# Reshaping a minibinder against a scavenger mRNA decapping enzyme

Our target was a scavenger mRNA decapping enzyme from Bdellovibrionota, or possibly one domain of it.

Target sequence: MEDCLFCKIHKGEIPSTRVYEDENVIAFRDLYPQAKEHILFIHKRHTKNVNELVATDPSELSDVFLAIKKYTEDSKLTETGFRVVTNFGPDGGQTVFHTHFHLLGGQKLKGFGA

We began with an 81-residue minibinder: GKFVLMLFGPIRDEDGEEFEAALNFYRDEDGNFEVRIIRADRANEEEIRRLSAEELREFIDRALSNVSPERRAEIFRELLQ

This is the structural model for those sequences.
């Protein structure tokens, strides 16, 4: 918690450029956008991955997706479509162990896989 | 200095090591910059670089070498505003 970068960001210990915020969730842009819109959504309560998030309080998954719903409606990503991704563990590509969701859109997206 | 921008993602150091970090950019009244680098795996520590505008360009080109040149140019223009 105290050594978690995303926790420090949401608490204001590290200033941030936020594109969305409500009482439960914040969002900011990814440095390496994989699409014209590439936004990271995080819940303010620290869990390491999506399985921890839903195990302790499943309503927090709803908090994140309600935020995504609001953002995509306001930005009109609902008109063209978008993809939401969360990675679990090293083989899933997770490199920061604070649960986060990638929102991708604003263009035709390529298929999954490596 | 005045906070300008935070970027989060993988960056590359002088030794070629890649790590996830937040980059916080501040601009002073003299047109110089301060960049604070906070690693995701060591978030209680920060590295501070004080850079001229020319040194900032060099920093961006190296640290964000995996980002497209067009995106690096956009970032640089945003920081100079």
């Amino acid at each position: 918690m105290e050594d978690c970068l995303f926790c420090k960001i949401h608490k204001g210990e590290i200033p941030s450029t936020r594109v969305y915020e409500d009482e439960n969730v914040i969002a900011f842009r990814d440095l390496y956008p994989q699409a014209k819109e590439h936004i990271l959504f995080i819940h303010k309560r620290h869990t390491k991955n999506v399985n921890e998030l839903v195990a302790t309080d499943p309503s927090e998954l709803s908090d994140v997706f309600l935020a995504i719903k609001k953002y995509t409606e306001d930005s009109k990503l609902t008109e063209t479509g978008f993809r939401v991704v969360t990675n679990f563990g090293p083989d899933g590509g997770q490199t920061v162990f604070h649960t986060h969701f990638h929102l991708l859109g604003g263009q035709k997206l390529k298929g999954f896989g490596a | 200095g005045k906070f300008v921008l935070m970027l989060f993602g993988p960056i590359r150091d002088e030794d070629g090591e890649e790590f996830e970090a937040a980059l916080n950019f501040y601009r002073d009244e003299d047109g110089n910059f301060e960049v604070r680098i906070i690693r995701a795996d060591r978030a209680n520590e920060e590295e501070i670089r004080r850079l001229s505008a020319e040194e900032l360009r060099e920093f961006i080109d190296r640290a964000l070498s995996n980002v497209s040149p067009e995106r690096r140019a956009e970032i640089f223009r945003e920081l100079l505003q």

The site on the target included a helix bearing L5, F6, K8 and I9, strands bearing F28, R29 and L40, and loops around I14 to T17, D30 to A35, and T95 and V96. Every structure and binding effect you will meet here was computed, and none was measured in a laboratory. Each mutant was built on the running best and compared with it, and substitutions always refer to the binder.

## 1. M6Y+A40R+N44E

M6Y+A40R+N44E was predicted to weaken binding, and we kept the starting design. Binder M6 had rested against target I9, S16 and F28, A40 against target L5, and N44 had hydrogen-bonded to target K8. The mutant could not be placed reliably, so crowding by tyrosine or arginine was only a guess.

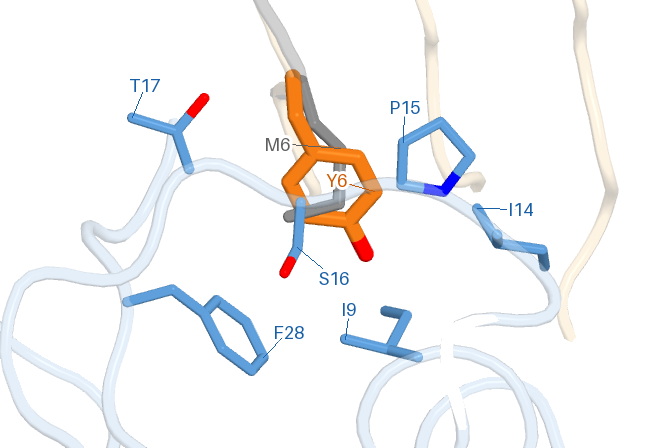
M6Y overlaid on the earlier pose near target I9, S16, T17 and F28, with the old side chain gray, the new one orange and target residues blue. Each close-up shows one of several predicted models, with close polar atoms joined by dashes; the text counts only contacts that most of the models share.

## 2. F3L+F8V+V67T

F3L+F8V+V67T ranked lower, with no trustworthy pose. Binder F3 had covered target P15 and S16, and V67 had met target Y32. Now consider binder F8, which had reached target L5, F6, F28, L40 and V96. Valine may have been too short for that hydrophobic patch.

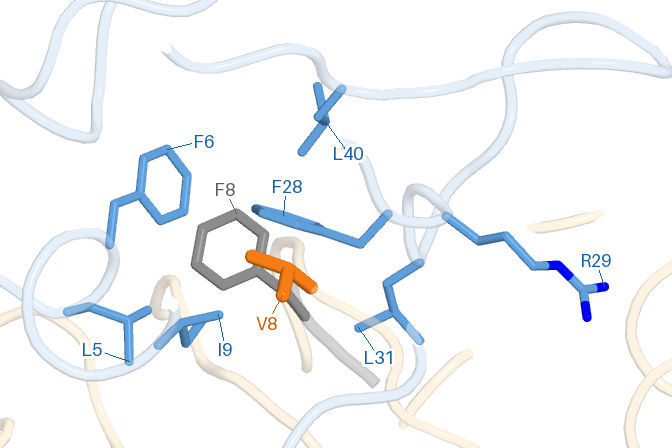
F8V near target L5, F6, F28 and L40.

## 3. F8I+I38Y

F8I+I38Y brought a predicted gain and became the running best. Binder I8, in the first strand, kept target F6 and F28 and the backbone hydrogen bond to L31. In the third strand, Y38 kept target I14 but let go of L5. Both touched less than their predecessors, so the contacts did not explain the gain.

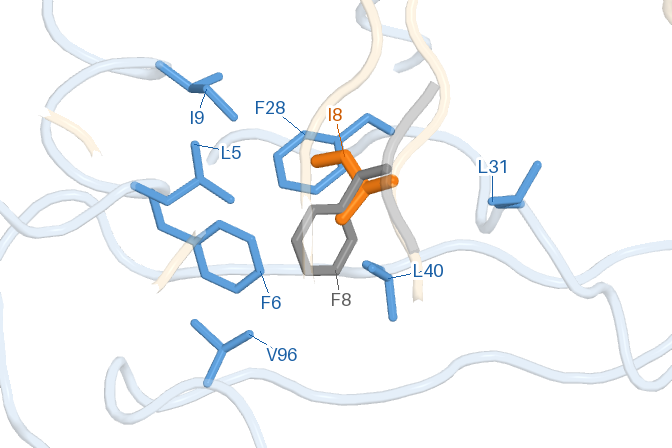
F8I near target L5, F6, F28 and L31.

## 4. Y38F+A43Y+N66I

Y38F+A43Y+N66I ranked far lower. Binder Y38 had leaned on target I14, and N66 on target Y32. The small loop residue A43 had nestled against target D3, L5 and K8, where a tyrosine might not fit. Without a dependable pose, we could not separate these effects.

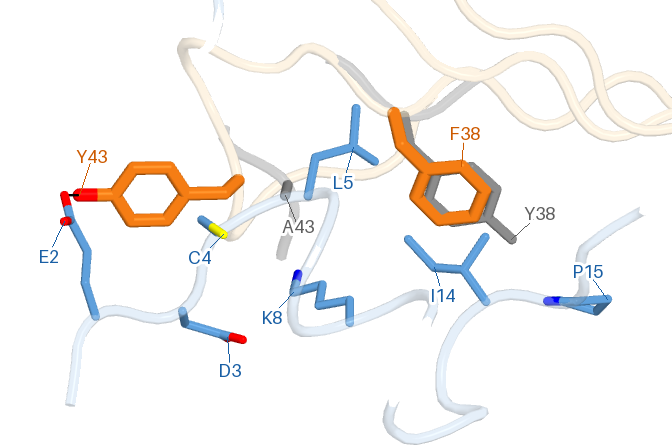
A43Y and Y38F near target D3, L5, K8 and I14.

## 5. Y38L+A63T

Y38L+A63T gave a large predicted loss. It replaced the binder's ring beside target I14 and enlarged a helix residue that had only grazed target Y32. No convincing complex emerged, and those modest earlier contacts offered little explanation.

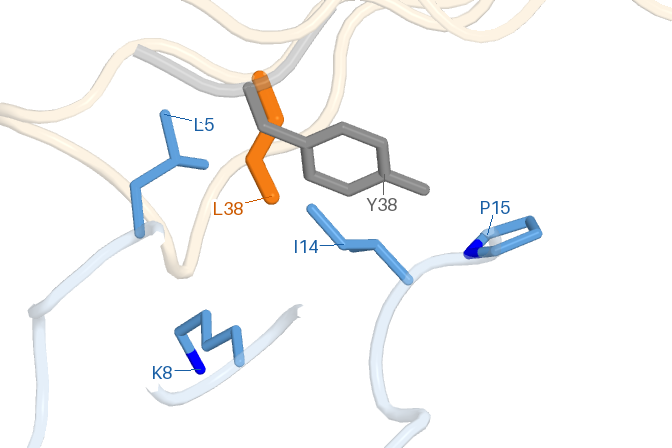
Y38L near target L5, K8, I14 and P15.

## 6. M6Y+I8V

M6Y+I8V was predicted to weaken binding sharply, leaving the pose unresolved. Notice that both binder positions had shared target F28. A rigid ring in place of flexible methionine, together with a shorter branch at position 8, may have spoiled the fit. Each had appeared in an earlier loss, but neither was tested alone.

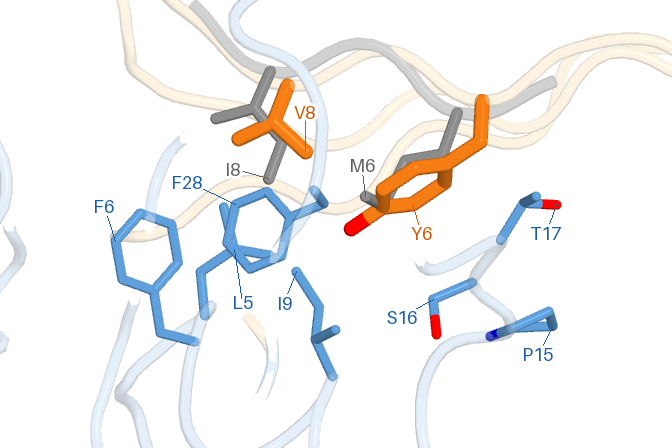
M6Y and I8V near target F6, I9, S16 and F28.

## 7. F3L+R71Q

F3L+R71Q ranked higher and took over as the running best. Binder L3 kept target P15 and S16 and added T17, while Q71, in the second helix, only brushed target P33. Elsewhere, target R29 gained packing from binder L7, a backbone hydrogen bond from I8 and a salt bridge from E78. Removing the binder's arginine may have made that positive residue easier to approach, although leucine could also have helped seat the strand.

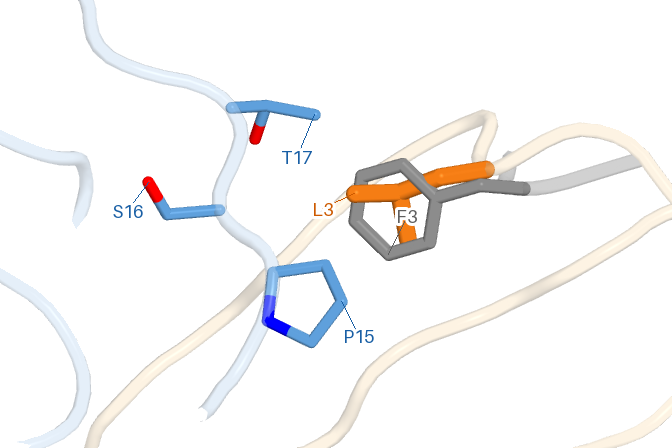
F3L near target P15, S16 and T17.

## 8. L5Y+L7E+A40K

L5Y+L7E+A40K ranked far lower and could not be positioned with confidence. Binder L5 had skimmed target T17 and R29, L7 had lain against target R29 and L31, and A40 against target L5. Putting charges where nonpolar groups had met leucines was plausibly costly, since a covered charge gives up water.

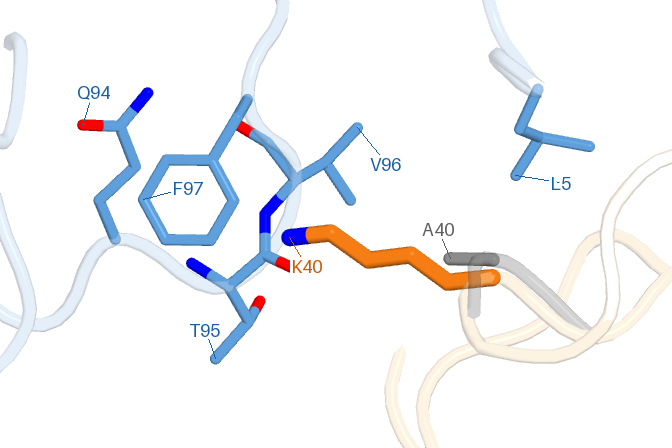
A40K overlaid on the earlier pose near target L5, T95 and V96.

## 9. L7N+Q71K

L7N+Q71K produced a predicted loss. Binder N7 only grazed target D30 and L31, where leucine had packed against R29 and L31, and K71 found no lasting partner. The binder's first strand gained a backbone hydrogen bond to target D30 but lost those to T17 and R29, suggesting that it sat less securely.

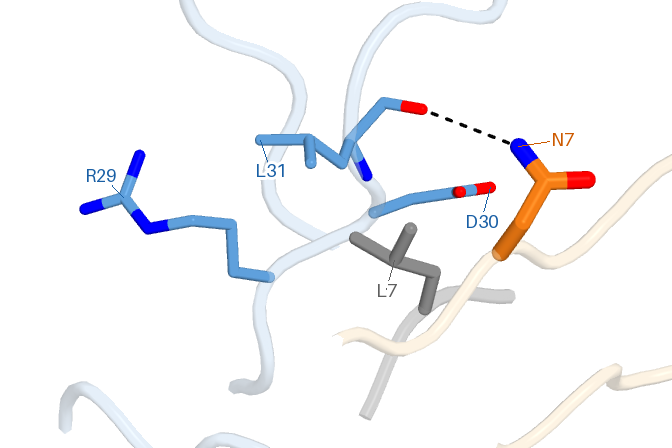
L7N near target R29, D30 and L31.

## 10. L3K+Q71M

L3K+Q71M was predicted to weaken binding. Binder K3 hydrogen-bonded to the backbone of target P15 and S16, but M71 made no consistent contact. Meanwhile, binder M6 lost target I9 and its backbone bond to T17, and L7 lost target R29. The new hydrogen bonds apparently did not repay those losses.

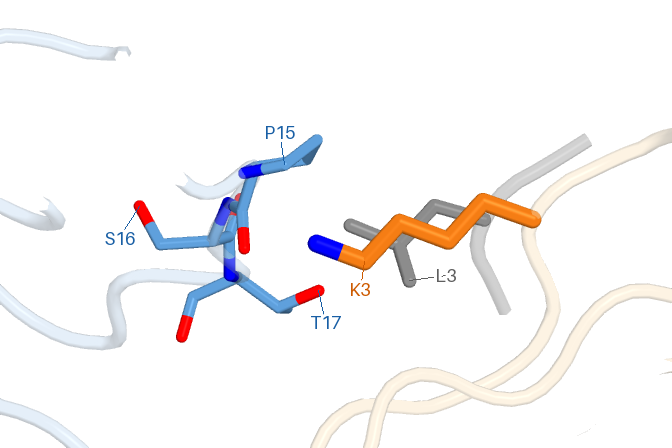
L3K near target P15, S16 and T17.

## 11. L5V+L7I

L5V+L7I ranked about the same, so the running best stayed. Binder V5 still brushed target T17, and I7 held target L31, though neither reached R29. These first-strand positions seemed to tolerate other aliphatic side chains.

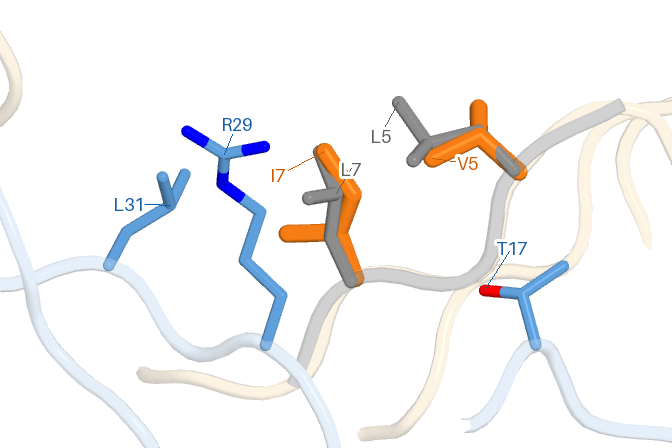
L7I and L5V near target T17, R29 and L31.

## 12. K2E+G9A+N24V

K2E+G9A+N24V was predicted to strengthen binding greatly and became the running best. Binder position 2 stayed clear of the target, V24 gave up asparagine's hydrogen bond to the target P15 backbone, and A9 settled against target L31, which glycine had hardly reached.

Binder I75 also met target L31, and Q71 hydrogen-bonded to the target Y32 backbone, although E20 now lay near the like charge of target D30. Better packing around L31 was one plausible cause. Replacing glycine and introducing valine might also have steadied the binder's strands, but no substitution could take the credit alone.

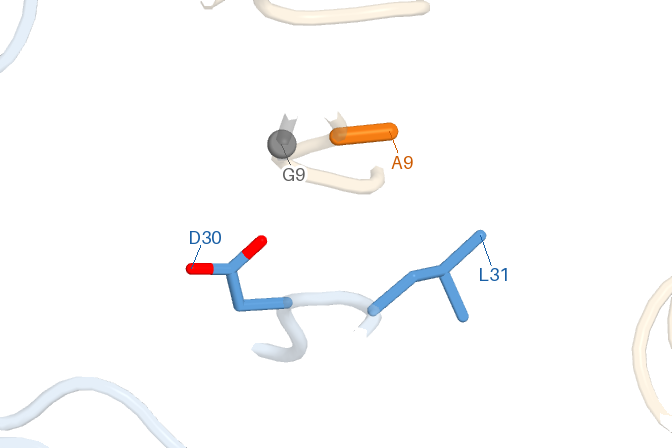
G9A near target D30 and L31.

## 13. L7E+I8S

L7E+I8S gave a large predicted loss. The pose shifted: binder E7 left target R29 and hydrogen-bonded around T95, V96 and H100, while S8 bonded to target Q34. Position 8 thereby abandoned target F6, F28 and L40 and its backbone pairing with R29 and L31. Polar contacts seemed a poor replacement for that hydrophobic anchor.

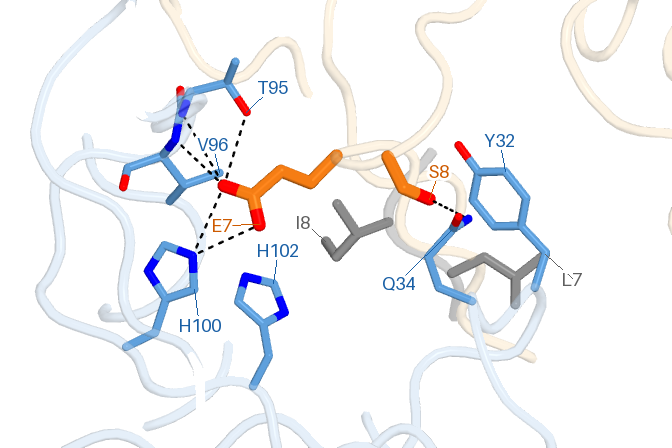
I8S and L7E near target Q34, T95, V96 and H100, with the old binder overlaid on the new pose.

## 14. L5S+Q71A

L5S+Q71A ranked much lower. Binder L5 had by now been packing against target R29, whereas serine only skimmed T17. Alanine could not reproduce Q71's hydrogen bonds to the backbone of target Y32 and A35. Since valine at position 5 had been tolerated earlier without reaching R29, the lost glutamine was a reasonable, unproven suspect.

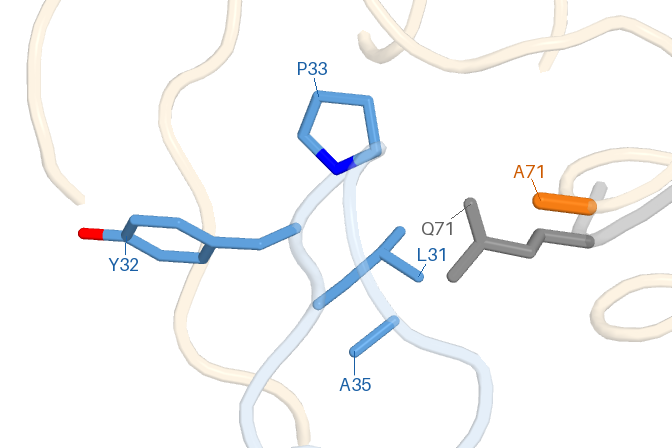
Q71A near target L31, Y32, P33 and A35.

## 15. I8P+V67L

I8P+V67L was predicted to weaken binding severely. In a shifted pose, binder P8 lost steady contact with the target, and L67 met target Y32 instead of L31. Remember that proline has no backbone NH to donate, which probably disrupted the pairing with target R29 and L31.

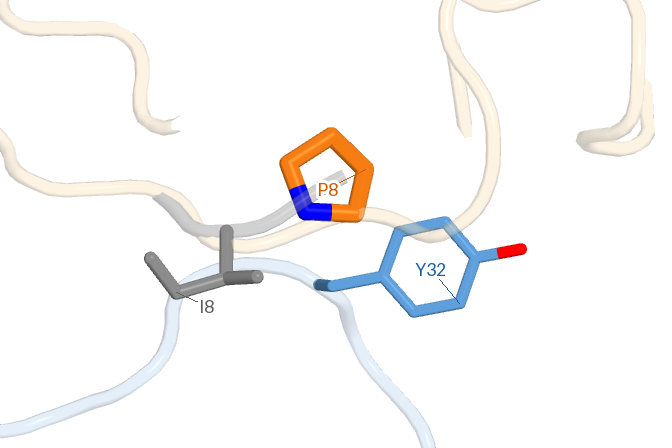
I8P with target Y32, the old binder overlaid on the new pose.

## 16. E20Q+A22L+A43F

E20Q+A22L+A43F ranked far lower, without a credible pose. Glutamine removed the binder's negative charge near target D30, which should have eased repulsion. But binder A22 and A43 had both sat against target L5, and larger side chains may have pushed that helix away.

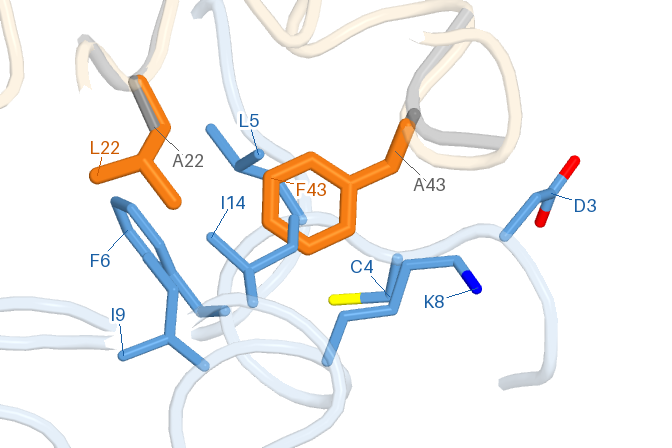
A43F and A22L overlaid on the earlier pose near target D3, L5, K8 and I9.

## 17. V4P+A43I+E78D

V4P+A43I+E78D brought a steep predicted loss. Binder I43 added target D3 and C4 to alanine's L5 and K8, but the shorter D78 lost the salt bridge to target R29. Binder P4 made a backbone hydrogen bond to target T17, while M6 lost its own. Extra packing evidently did not compensate.

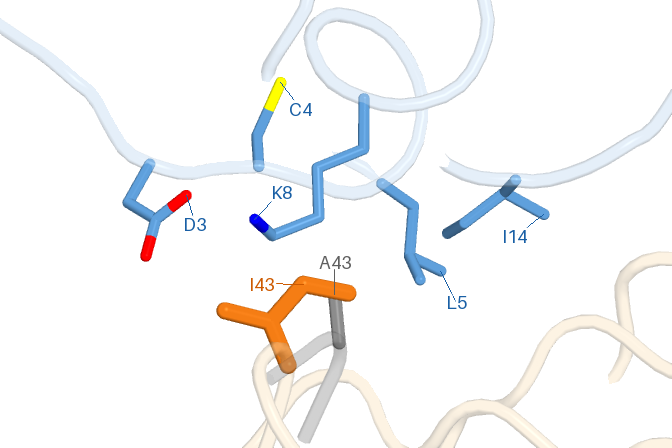
A43I near target D3, C4, L5 and K8.

## 18. I8M+E20R+Y38T

I8M+E20R+Y38T left predicted binding essentially unchanged and was not carried forward. Binder M8 kept isoleucine's contacts and added target L5, R20 turned the repulsion with target D30 into a salt bridge, and T38 touched target L5 and I14. Why no gain? Binder L5 did lose target R29, but the contacts gave no clear answer.

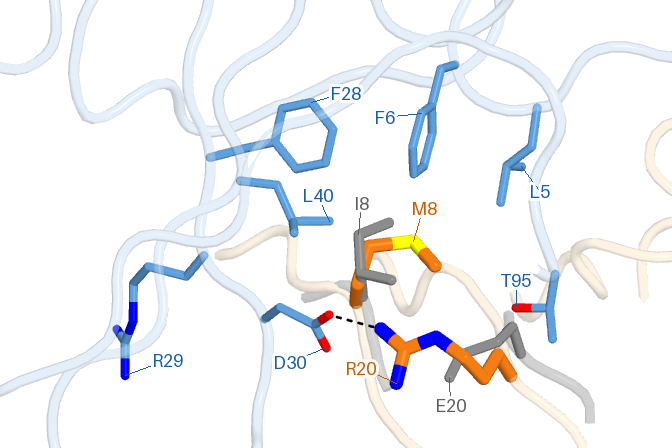
I8M and E20R near target L5, F6, F28 and D30.

## 19. A22F+A40V

A22F+A40V ranked far lower, and its placement remained uncertain. Binder A22, in the second strand, had packed against target L5, while A40 had lightly touched target D3, L5 and V96. Once again, added bulk beside the target's helix was a plausible problem.

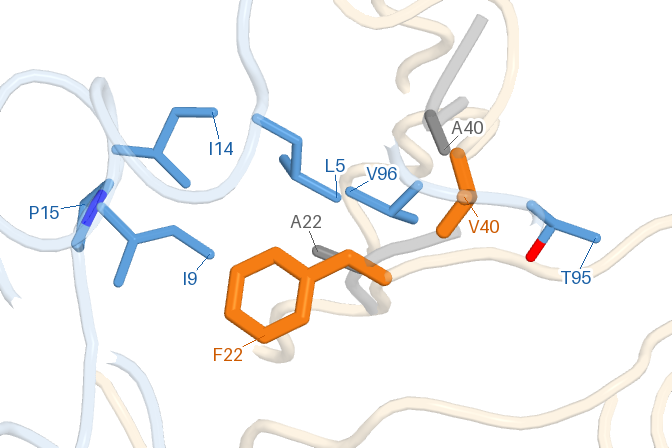
A22F and A40V overlaid on the earlier pose near target L5, I9, I14 and V96.

## What this target wanted

The overall best was mutant 12, carrying K2E+F3L+F8I+G9A+N24V+I38Y+R71Q. It ranked far higher than the start, with a confidently predicted interface.

Final sequence: GELVLMLIAPIRDEDGEEFEAALVFYRDEDGNFEVRIYRADRANEEEIRRLSAEELREFIDRALSNVSPEQRAEIFRELLQ

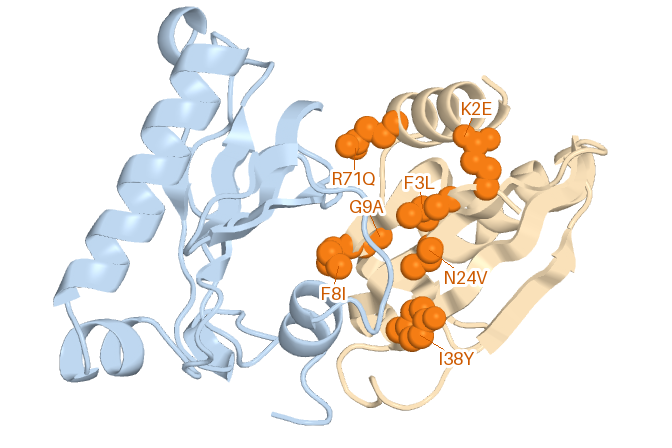
The final complex, with the target pale blue, the binder pale orange and side chains that differ from the start as orange spheres.

So what should you take away? Every mutant combined substitutions, so these lessons were inferences. The predictions favored a first binder strand whose backbone paired with target T17, R29 and L31. Along it, they favored methionine at 6 and a sizeable hydrophobic residue at 8, isoleucine or methionine, against the target's F6, I9, F28 and L40 patch, with aliphatic residues at 3, 5 and 7.

Around target L31, the favored design placed A9, L64, V67 and I75, with Q71 reaching the backbone of target Y32 and A35, and E78 pairing with target R29. Beside the target's helix, the predictions favored alanine at binder positions 22, 40 and 43, with N44 bonding to target K8. Position 38 met target I14 but followed no simple size rule.

The predictions disfavored mutants with extra bulk at those alanines, tyrosine at 6, polar residues at 7, or valine, serine or proline at 8. Above all, they favored keeping the strand paired and its hydrophobic anchor seated over collecting new contacts elsewhere.